The target was a DUF3168 domain-containing protein from an unclassified Methylopila.

Target sequence: MSAELALQRHVVAALRSAPGVTSLVPATNIADEHGRPERFPAIRLGESASFPADLDESFHDLVSFDVVVWSASAGTGEAKTIAAAIRAALPVGIWRVPGLRHCRAKIAGQHVTRDAAKDTVRAVVAFDVVAQS

Starting nanobody binder, numbered sequentially along the chain: QVQLVESGGGLVQAGGSLRLSCAASGFTLSFRTPRWYRQAPGKEREWVAAIMSLSGRTYYADSVKGRFTISRDNAKNTVYLQMNSLKPEDTAVYYCNVKPGGSSDSGSYYWGQGTQVTVSA

Predicted structure:
């Protein structure tokens, strides 16, 4: 199993099982699907990418992925609240991911975008994970 | 029909610049991670650059860091590769690719037909 697939499964499972997240976004509306959701609020994963890590250790991959919150709220508050819940459910540090020996995660960035024409807000939480398989 | 079309290649002297474009049709780039690859004659295709779908974070092969910049314009459904300080070693056919499916683990990668870049000494 690739590091990208293992991390994708871990992230979806962690978010779907976190009460701080599911109290805001139904677990059935948390998925690895790309694109605009039919129902709001939603959490989606963007396409991941992996690269050889430029670290002193000889066996790591850097896996980058984005977690996006879609909100139909008038302001950015709902999206920011859900993004905070995502960060709490996926804390920086060591992750225990089935199929991988060692994973260290950090937040690579976060931003919020408002699409007034579509009455939607997106919050993107970017993760970088150094993984050993 | 899903299609990727690269353009902007050509002949340039060492130290020069080129801007490659990859225009997508039949799907939306805004939720995808497009990548640039290149292949020199007699060599394997090598990864050059990538830009993440939503965060916009960029990643580069060591051989091009500081000289090449990947970017995107979602309104034009296009990804770009700005190539500065070109070297003869950059001579290759440049390809973009993307996985247009709804999940990152489903579907095949789509490749463009490539655009030739030739850097003369």
């Amino acid at each position: 199993m690739s590091a990208e697939l293992a991390l994708q499964r871990h992230v979806v499972a962690a978010l779907r099982s976190a009460p701080g997240v599911t109290s805001l976004v139904p677990a059935t509306n948390i998925a690895d699907e790309h694109g605009r959701p039919e129902r709001f609020p939603a959490i989606r994963l963007g396409e991941s990418a992996s690269f050889p890590a430029d670290l002193d250790e000889s066996f790591h991959d850097l896996v980058s992925f984005d977690v996006v919150v879609w909100s139909a709220s008038a302001g950015t508050g709902e999206a920011k609240t859900i993004a905070a819940a995502i960060r709490a459910a996926l804390p920086v540090g060591i992750w225990r991911v089935p199929g991988l020996r060692h994973c260290r995660a950090k937040i690579a960035g976060q931003h919020v975008t408002r699409d007034a024409a579509k009455d939607t807000v997106r919050a993107v939480v970017a993760f970088d994970v150094v993984a050993q398989s | 029909q899903v299609q990727l079309v690269e353009s902007g290649g050509g002949l340039v002297q060492a130290g020069g610049s080129l801007r490659l474009s990859c225009a997508a049709s039949g799907f939306t780039l805004s939720f995808r991670t497009p990548r640039w690859y290149r292949q020199a004659p007699g060599k394997e295709r090598e990864w050059v650059a990538a830009i993440m779908s939503l965060s916009g974070r960029t990643y580069y092969a060591d051989s091009v860091k500081g000289r090449f910049t990947i970017s995107r314009d979602n309104a034009k459904n296009t990804v770009y590769l700005q190539m500065n300080s070109l070297k003869p070693e950059d001579t290759a056919v440049y390809y973009c690719n993307v996985k247009p499916g709804g999940s990152s683990d489903s579907g095949s990668y789509y490749w463009g037909q490539g655009t030739q870049v030739t850097v003369s000494a």

All structures and effects described here came from prediction, not measurement.

Introducing leucine 54 to tyrosine into the binder's CDR2 greatly increased its predicted affinity. Leucine had rested against target Val68 and Val124, with its backbone hydrogen-bonded to Asp66. Tyrosine kept these contacts, also lay against Gly46 and Asp66, and hydrogen-bonded to the backbone of Gly35. The larger ring probably covered this surface more fully. Although binder Arg57 lost a salt bridge to target Asp128, this design became the baseline.

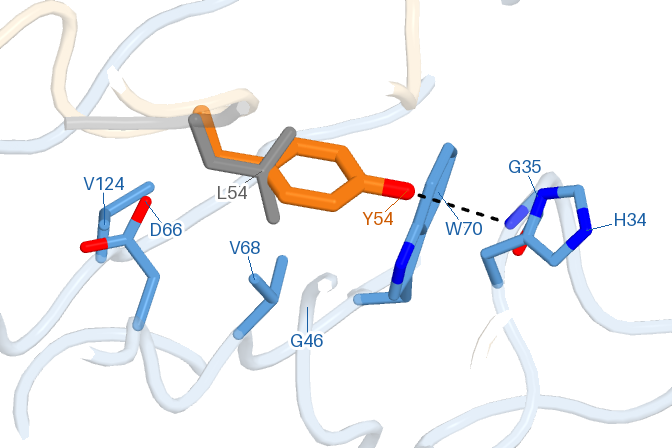
Leucine 54 (gray, old) to tyrosine (orange, new), with target Gly35, Gly46, Asp66, Val68 and Val124 (blue). These views use one predicted model apiece and draw its polar contacts as dashes; a bond that most other predictions lack is treated as absent in the text.

The next design combined serine 55 to arginine with tyrosine 59 to arginine, and its computed effect on binding was strongly negative. No reliable complex was obtained. In the baseline, these CDR2 residues hydrogen-bonded to the target, Ser55 to Asp66 and Tyr59 to Ser64 and Asp128. Arginine could complement the aspartates in charge, but probably fitted their surroundings poorly.

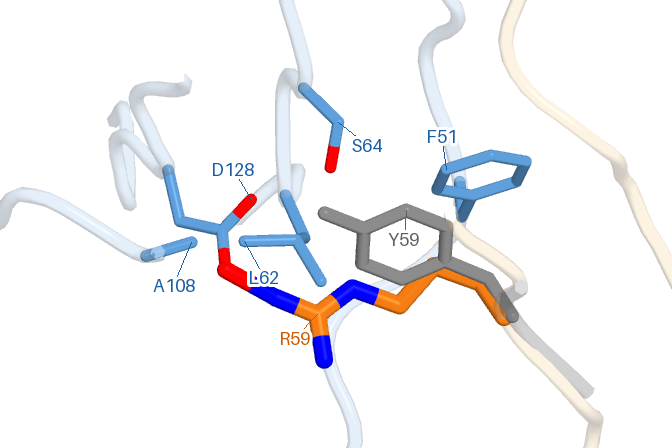
Tyrosine 59 to arginine, with target Phe51, Leu62, Ser64 and Asp128.

Applied together, phenylalanine 31 to lysine, methionine 52 to threonine, glycine 102 to threonine and serine 104 to tyrosine were predicted to be highly detrimental. The binder could not be placed with confidence. Its Phe31 had lain against target Gly35 and Trp70, and its Met52 against Ser48, Ala49 and Ser64. Losing hydrophobic bulk may have mattered, though no replacement could be singled out.

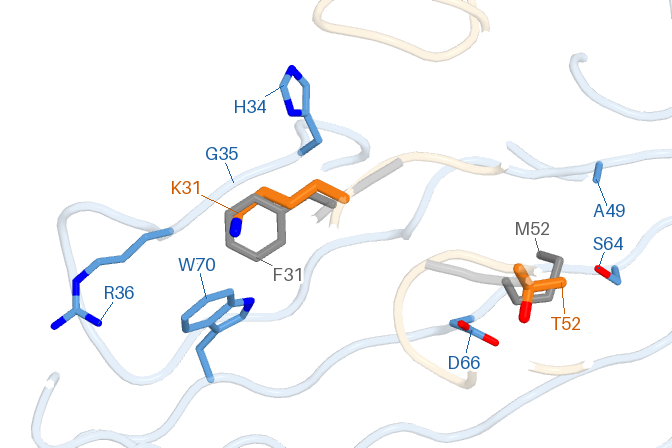
Methionine 52 to threonine and phenylalanine 31 to lysine, with target Gly35, Ala49, Ser64 and Trp70.

Introducing threonine 33 to valine in CDR1 and serine 104 to proline in CDR3 increased predicted affinity. Valine lost threonine's side-chain hydrogen bond to target Glu47 but kept the backbone bond and the packing. Where serine had grazed target Gln8, proline nestled against the helix at Glu4, Leu5 and Gln8, and neighboring binder Asp105 gained contacts with target Ser2 and Leu5. A closer fit to the helix was a plausible cause, although valine may also have contributed. Both replacements entered the baseline.

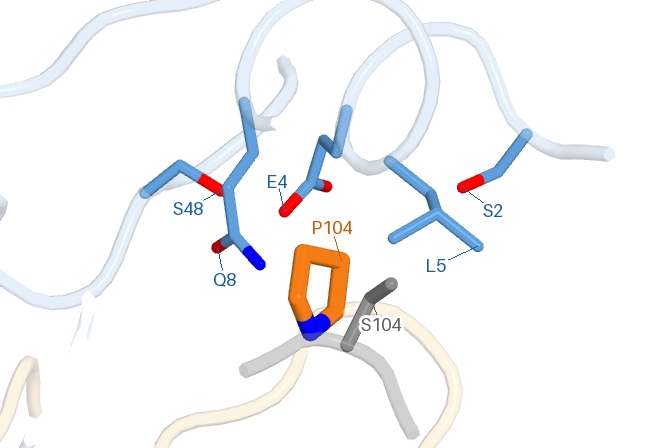
Serine 104 to proline, with target Glu4, Leu5 and Gln8.

For methionine 52 to histidine, tyrosine 54 to serine, serine 55 to arginine and tyrosine 59 to glutamate, the computed outcome was sharply negative. No dependable binding arrangement emerged. The design stripped both tyrosine rings from CDR2 and put an acid at a position that had faced target Asp128, either of which might have been disruptive.

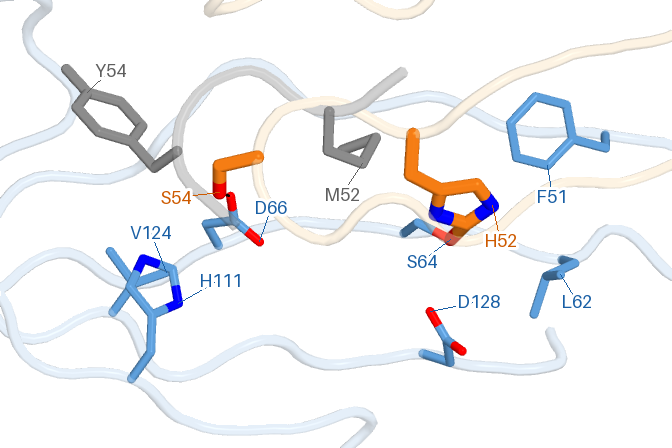
Tyrosine 54 to serine and methionine 52 to histidine, with target Ser64, Asp66 and Val124.

The combination of serine 53 to tyrosine, serine 55 to threonine, arginine 57 to glycine and glycine 102 to serine was predicted to harm binding severely. The position of the binder became uncertain. Glycine could not reproduce the hydrogen bond and packing of Arg57 with target Ala108, and the larger residues at 53 and 55 may have crowded target Asp66.

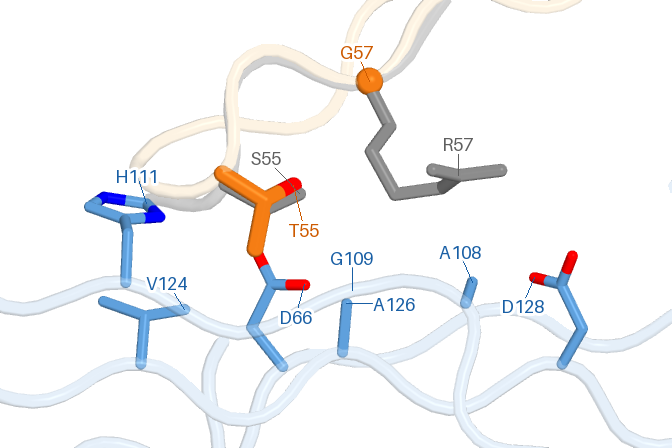
Serine 55 to threonine and arginine 57 to glycine, overlaid on the baseline complex, with target Asp66 and Ala108.

Introducing phenylalanine 31 to glutamate and glycine 102 to tyrosine left predicted affinity essentially unchanged. Glutamate exchanged packing against target Gly35 for a hydrogen bond to its backbone, and tyrosine leaned on target His34, which glycine had only brushed. Binder Arg35 lost its bond to the backbone of target Ser48. Gains and losses may have cancelled, and the baseline stood.

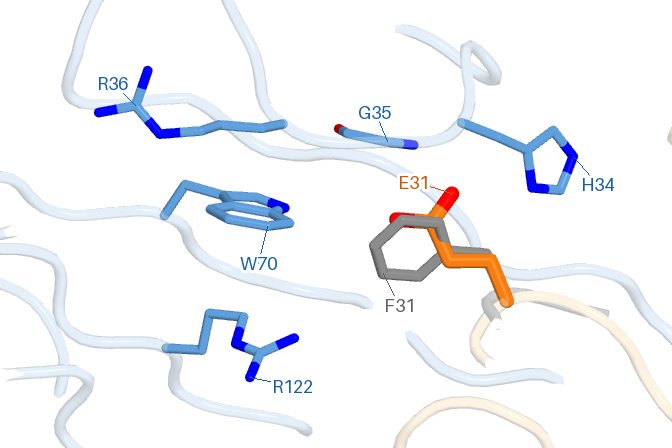
Phenylalanine 31 to glutamate, with target His34, Gly35 and Trp70.

With arginine 32 to lysine, arginine 35 to lysine, proline 100 to serine and glycine 102 to tyrosine, the computed outcome was positive for binding. The salt bridge to target Glu47 passed from binder position 35 to Lys32, whose predecessor had made little contact. Lys35 only skimmed the target, and position 100 had no stable contact before or after. Tyr102 settled against target His34 and Glu47. The contacts did not reveal which replacement helped, and all four were carried into the baseline.

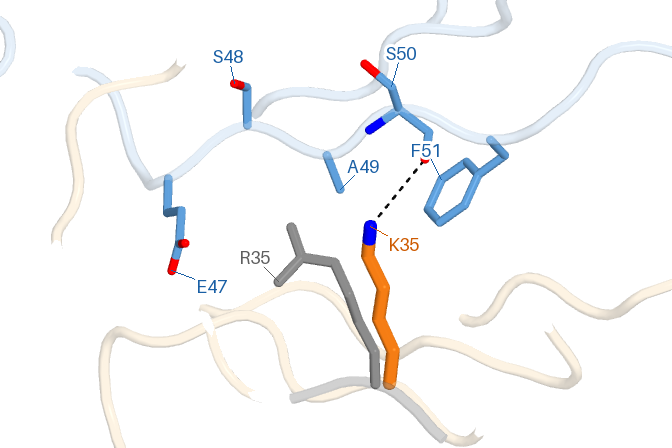
Arginine 35 to lysine, with target Glu47, Ser48, Ala49, Ser50 and Phe51.

Applied to this baseline, phenylalanine 31 to threonine and tyrosine 102 to lysine were predicted to be neutral. Threonine largely withdrew from target Gly35, while lysine still lay against His34. Binder Lys99 gained a salt bridge to target Glu4 and contact with Glu47, perhaps compensating for the lost rings. Neither replacement was kept.

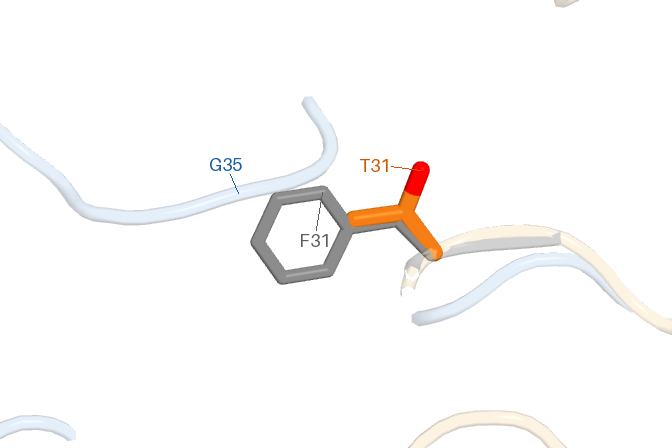
Phenylalanine 31 to threonine, with target Gly35.

Introducing serine 55 to glutamate and tyrosine 59 to tryptophan greatly decreased predicted affinity. Glutamate lost serine's hydrogen bonds to target Asp66, possibly through charge repulsion, and binder Tyr54 lost its backbone bond to the same residue. Tryptophan still contacted target Phe51 and Leu62 but lacked tyrosine's hydrogen bonds to Ser64 and Asp128. New salt bridges from binder Arg57 to both aspartates apparently did not compensate.

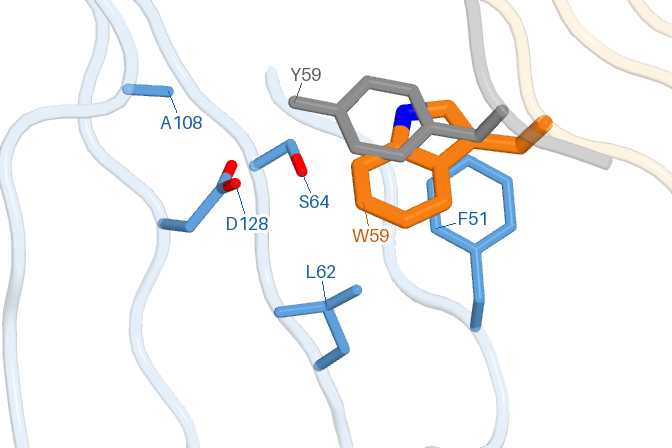
Tyrosine 59 to tryptophan, with target Phe51, Leu62, Ser64 and Asp128.

A design with tyrosine 54 to phenylalanine, lysine 99 to glycine, proline 104 to threonine and aspartate 105 to leucine was computed to bind much more weakly. Phenylalanine preserved the ring's packing but lost the hydrogen bond to target Gly35, while Gly99 made a backbone bond to target Glu47. Threonine gave up proline's close fit to the helix, and leucine touched target Leu5 without aspartate's bonds to Ser2. A loosened hold on the helix was one likely explanation.

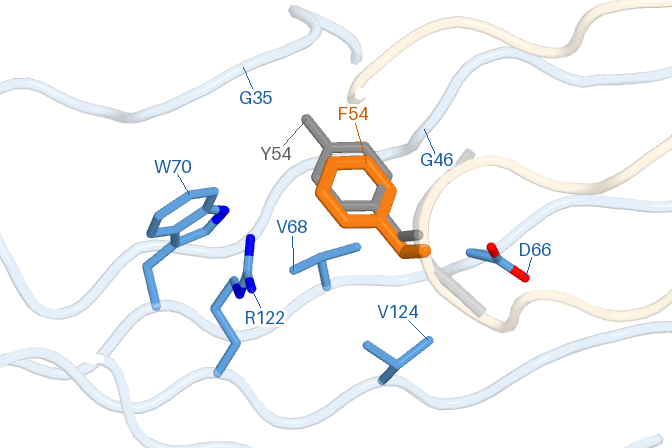
Tyrosine 54 to phenylalanine, with target Gly35, Asp66, Val68, Trp70 and Val124.

On its own, tyrosine 102 to glutamate was predicted to be neutral for binding. Glutamate stayed against target His34 but lost the contact with Glu47. Since lysine had also been tolerated, this position appeared to need neither a ring nor a particular charge. The baseline retained tyrosine.

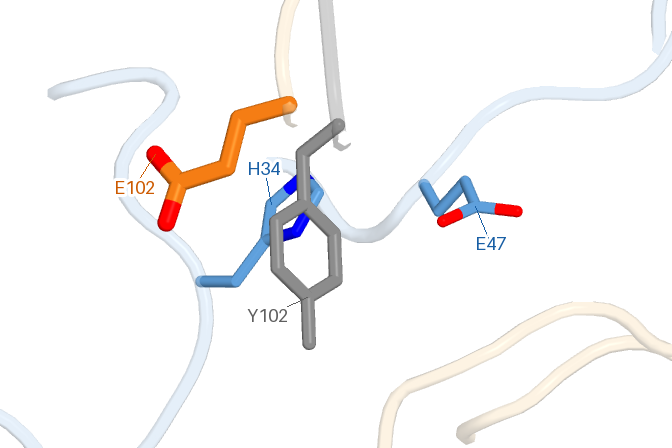
Tyrosine 102 to glutamate, with target His34 and Glu47.

Introducing tyrosine 54 to lysine and aspartate 105 to phenylalanine lowered predicted affinity drastically. No trustworthy model of the complex resulted. Lysine was probably a poor substitute for a ring over target Val68 and Val124, and phenylalanine could not make aspartate's side-chain hydrogen bonds to target Ser2.

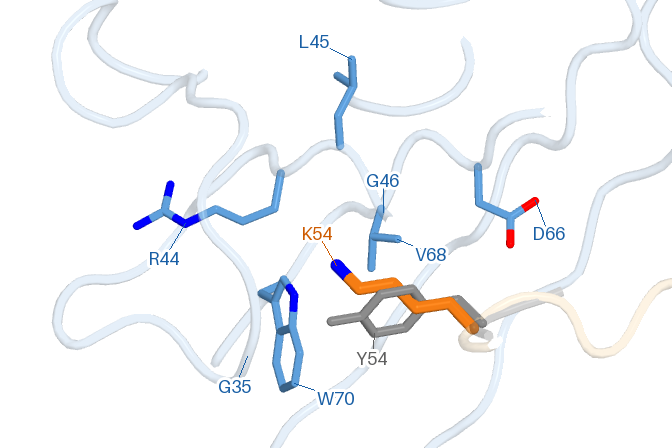
Tyrosine 54 to lysine, superimposed on the baseline complex, with target Gly35, Gly46, Asp66 and Val68.

For phenylalanine 31 to glutamate, tyrosine 54 to phenylalanine, lysine 99 to arginine and proline 104 to alanine, the computed outcome was flat. Glu31 bonded to the backbone of target Gly35, Phe54 kept the ring's packing, and Ala104 fitted the helix as proline had. Arg99 formed salt bridges to target Glu4 and Glu47, while binder Asp105 lost its bonds to target Ser2. The hydroxyl at 54 therefore seemed dispensable, at least in this combination. The baseline was unchanged.

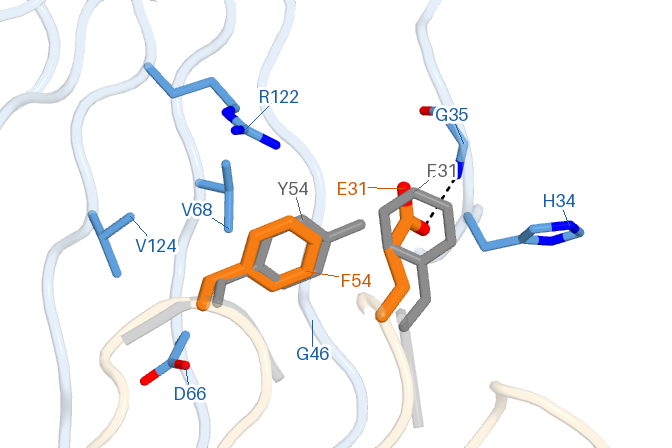
Tyrosine 54 to phenylalanine and phenylalanine 31 to glutamate, with target Gly35, Asp66, Val68 and Val124.

Together, lysine 35 to arginine, serine 55 to glycine, arginine 57 to lysine and tyrosine 59 to asparagine were predicted to be detrimental. Arg35 took back the salt bridge to target Glu47 from binder Lys32, and Lys57 paired with target Asp128. However, glycine kept only the backbone bond to target Asp66, and asparagine reached only Phe51. The loss of the serine and tyrosine side chains probably outweighed the new charge pairing.

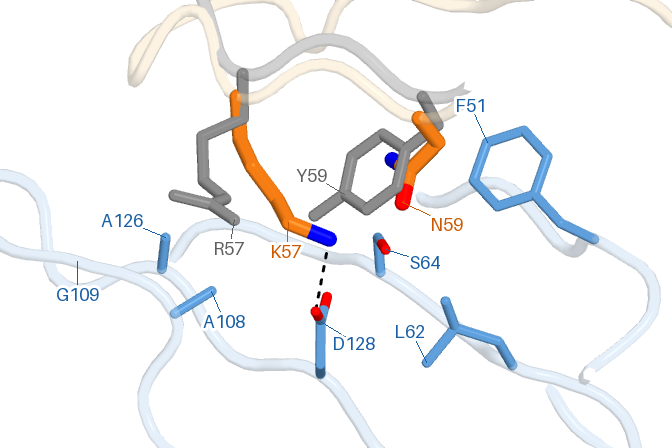
Tyrosine 59 to asparagine and arginine 57 to lysine, with target Phe51, Ala108 and Asp128.

Introducing tyrosine 54 to serine, serine 55 to asparagine, tyrosine 102 to proline and proline 104 to aspartate greatly reduced predicted affinity. No convincing bound orientation was found. Serine was probably too small to cover the target's valines, and aspartate put a negative charge where proline had met target Glu4 and Leu5.

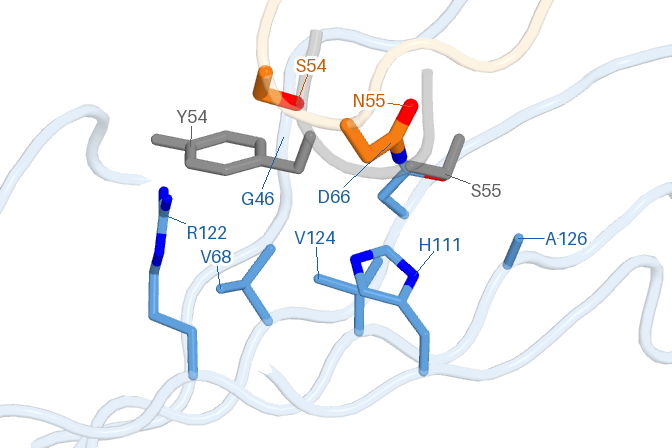
Tyrosine 54 to serine and serine 55 to asparagine, overlaid on the baseline complex, with target Asp66, Val68 and Val124.

The best design overall carried Lys32, Val33, Lys35, Tyr54, Ser100, Tyr102 and Pro104. Its interface was modelled with confidence, and it was predicted to bind far better than the starting nanobody.

Its sequence was: QVQLVESGGGLVQAGGSLRLSCAASGFTLSFKVPKWYRQAPGKEREWVAAIMSYSGRTYYADSVKGRFTISRDNAKNTVYLQMNSLKPEDTAVYYCNVKSGYSPDSGSYYWGQGTQVTVSA

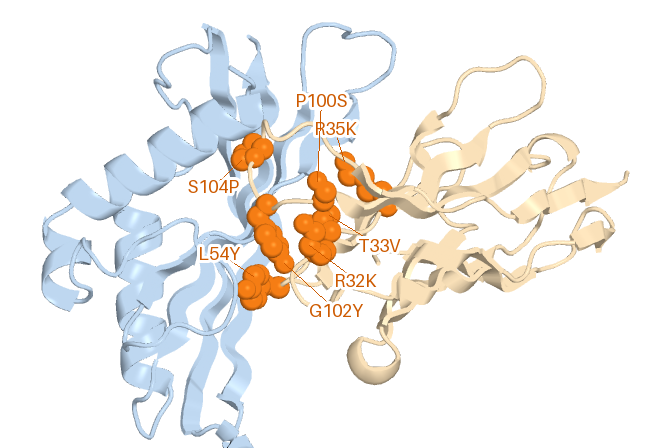
The whole final complex, with the target pale blue, the binder pale orange and the changed side chains as orange spheres.

Against this target, the predictions favored a binder anchored by CDR2 on the strands. They favored an aromatic ring at binder position 54 over target Val68 and Val124, serine at 55 bonded to Asp66, and tyrosine at 59 to lie against Phe51 and Leu62 while bonding to Ser64 and Asp128. Binder Met52 and Arg57 completed this surface. Every design that altered 55 or 59 fared worse, though each also carried other replacements.

Beyond CDR2, the predictions favored a compact nonpolar residue at binder position 104, proline or alanine, against the target helix, and were consistent with valine at 33 and a positive CDR1 side chain beside target Glu47. Binder positions 31 and 102 tolerated varied chemistry. The changes to avoid were removing the ring at 54, enlarging or charging 55, and giving up CDR2 hydrogen bonds, a loss that added salt bridges did not appear to repay.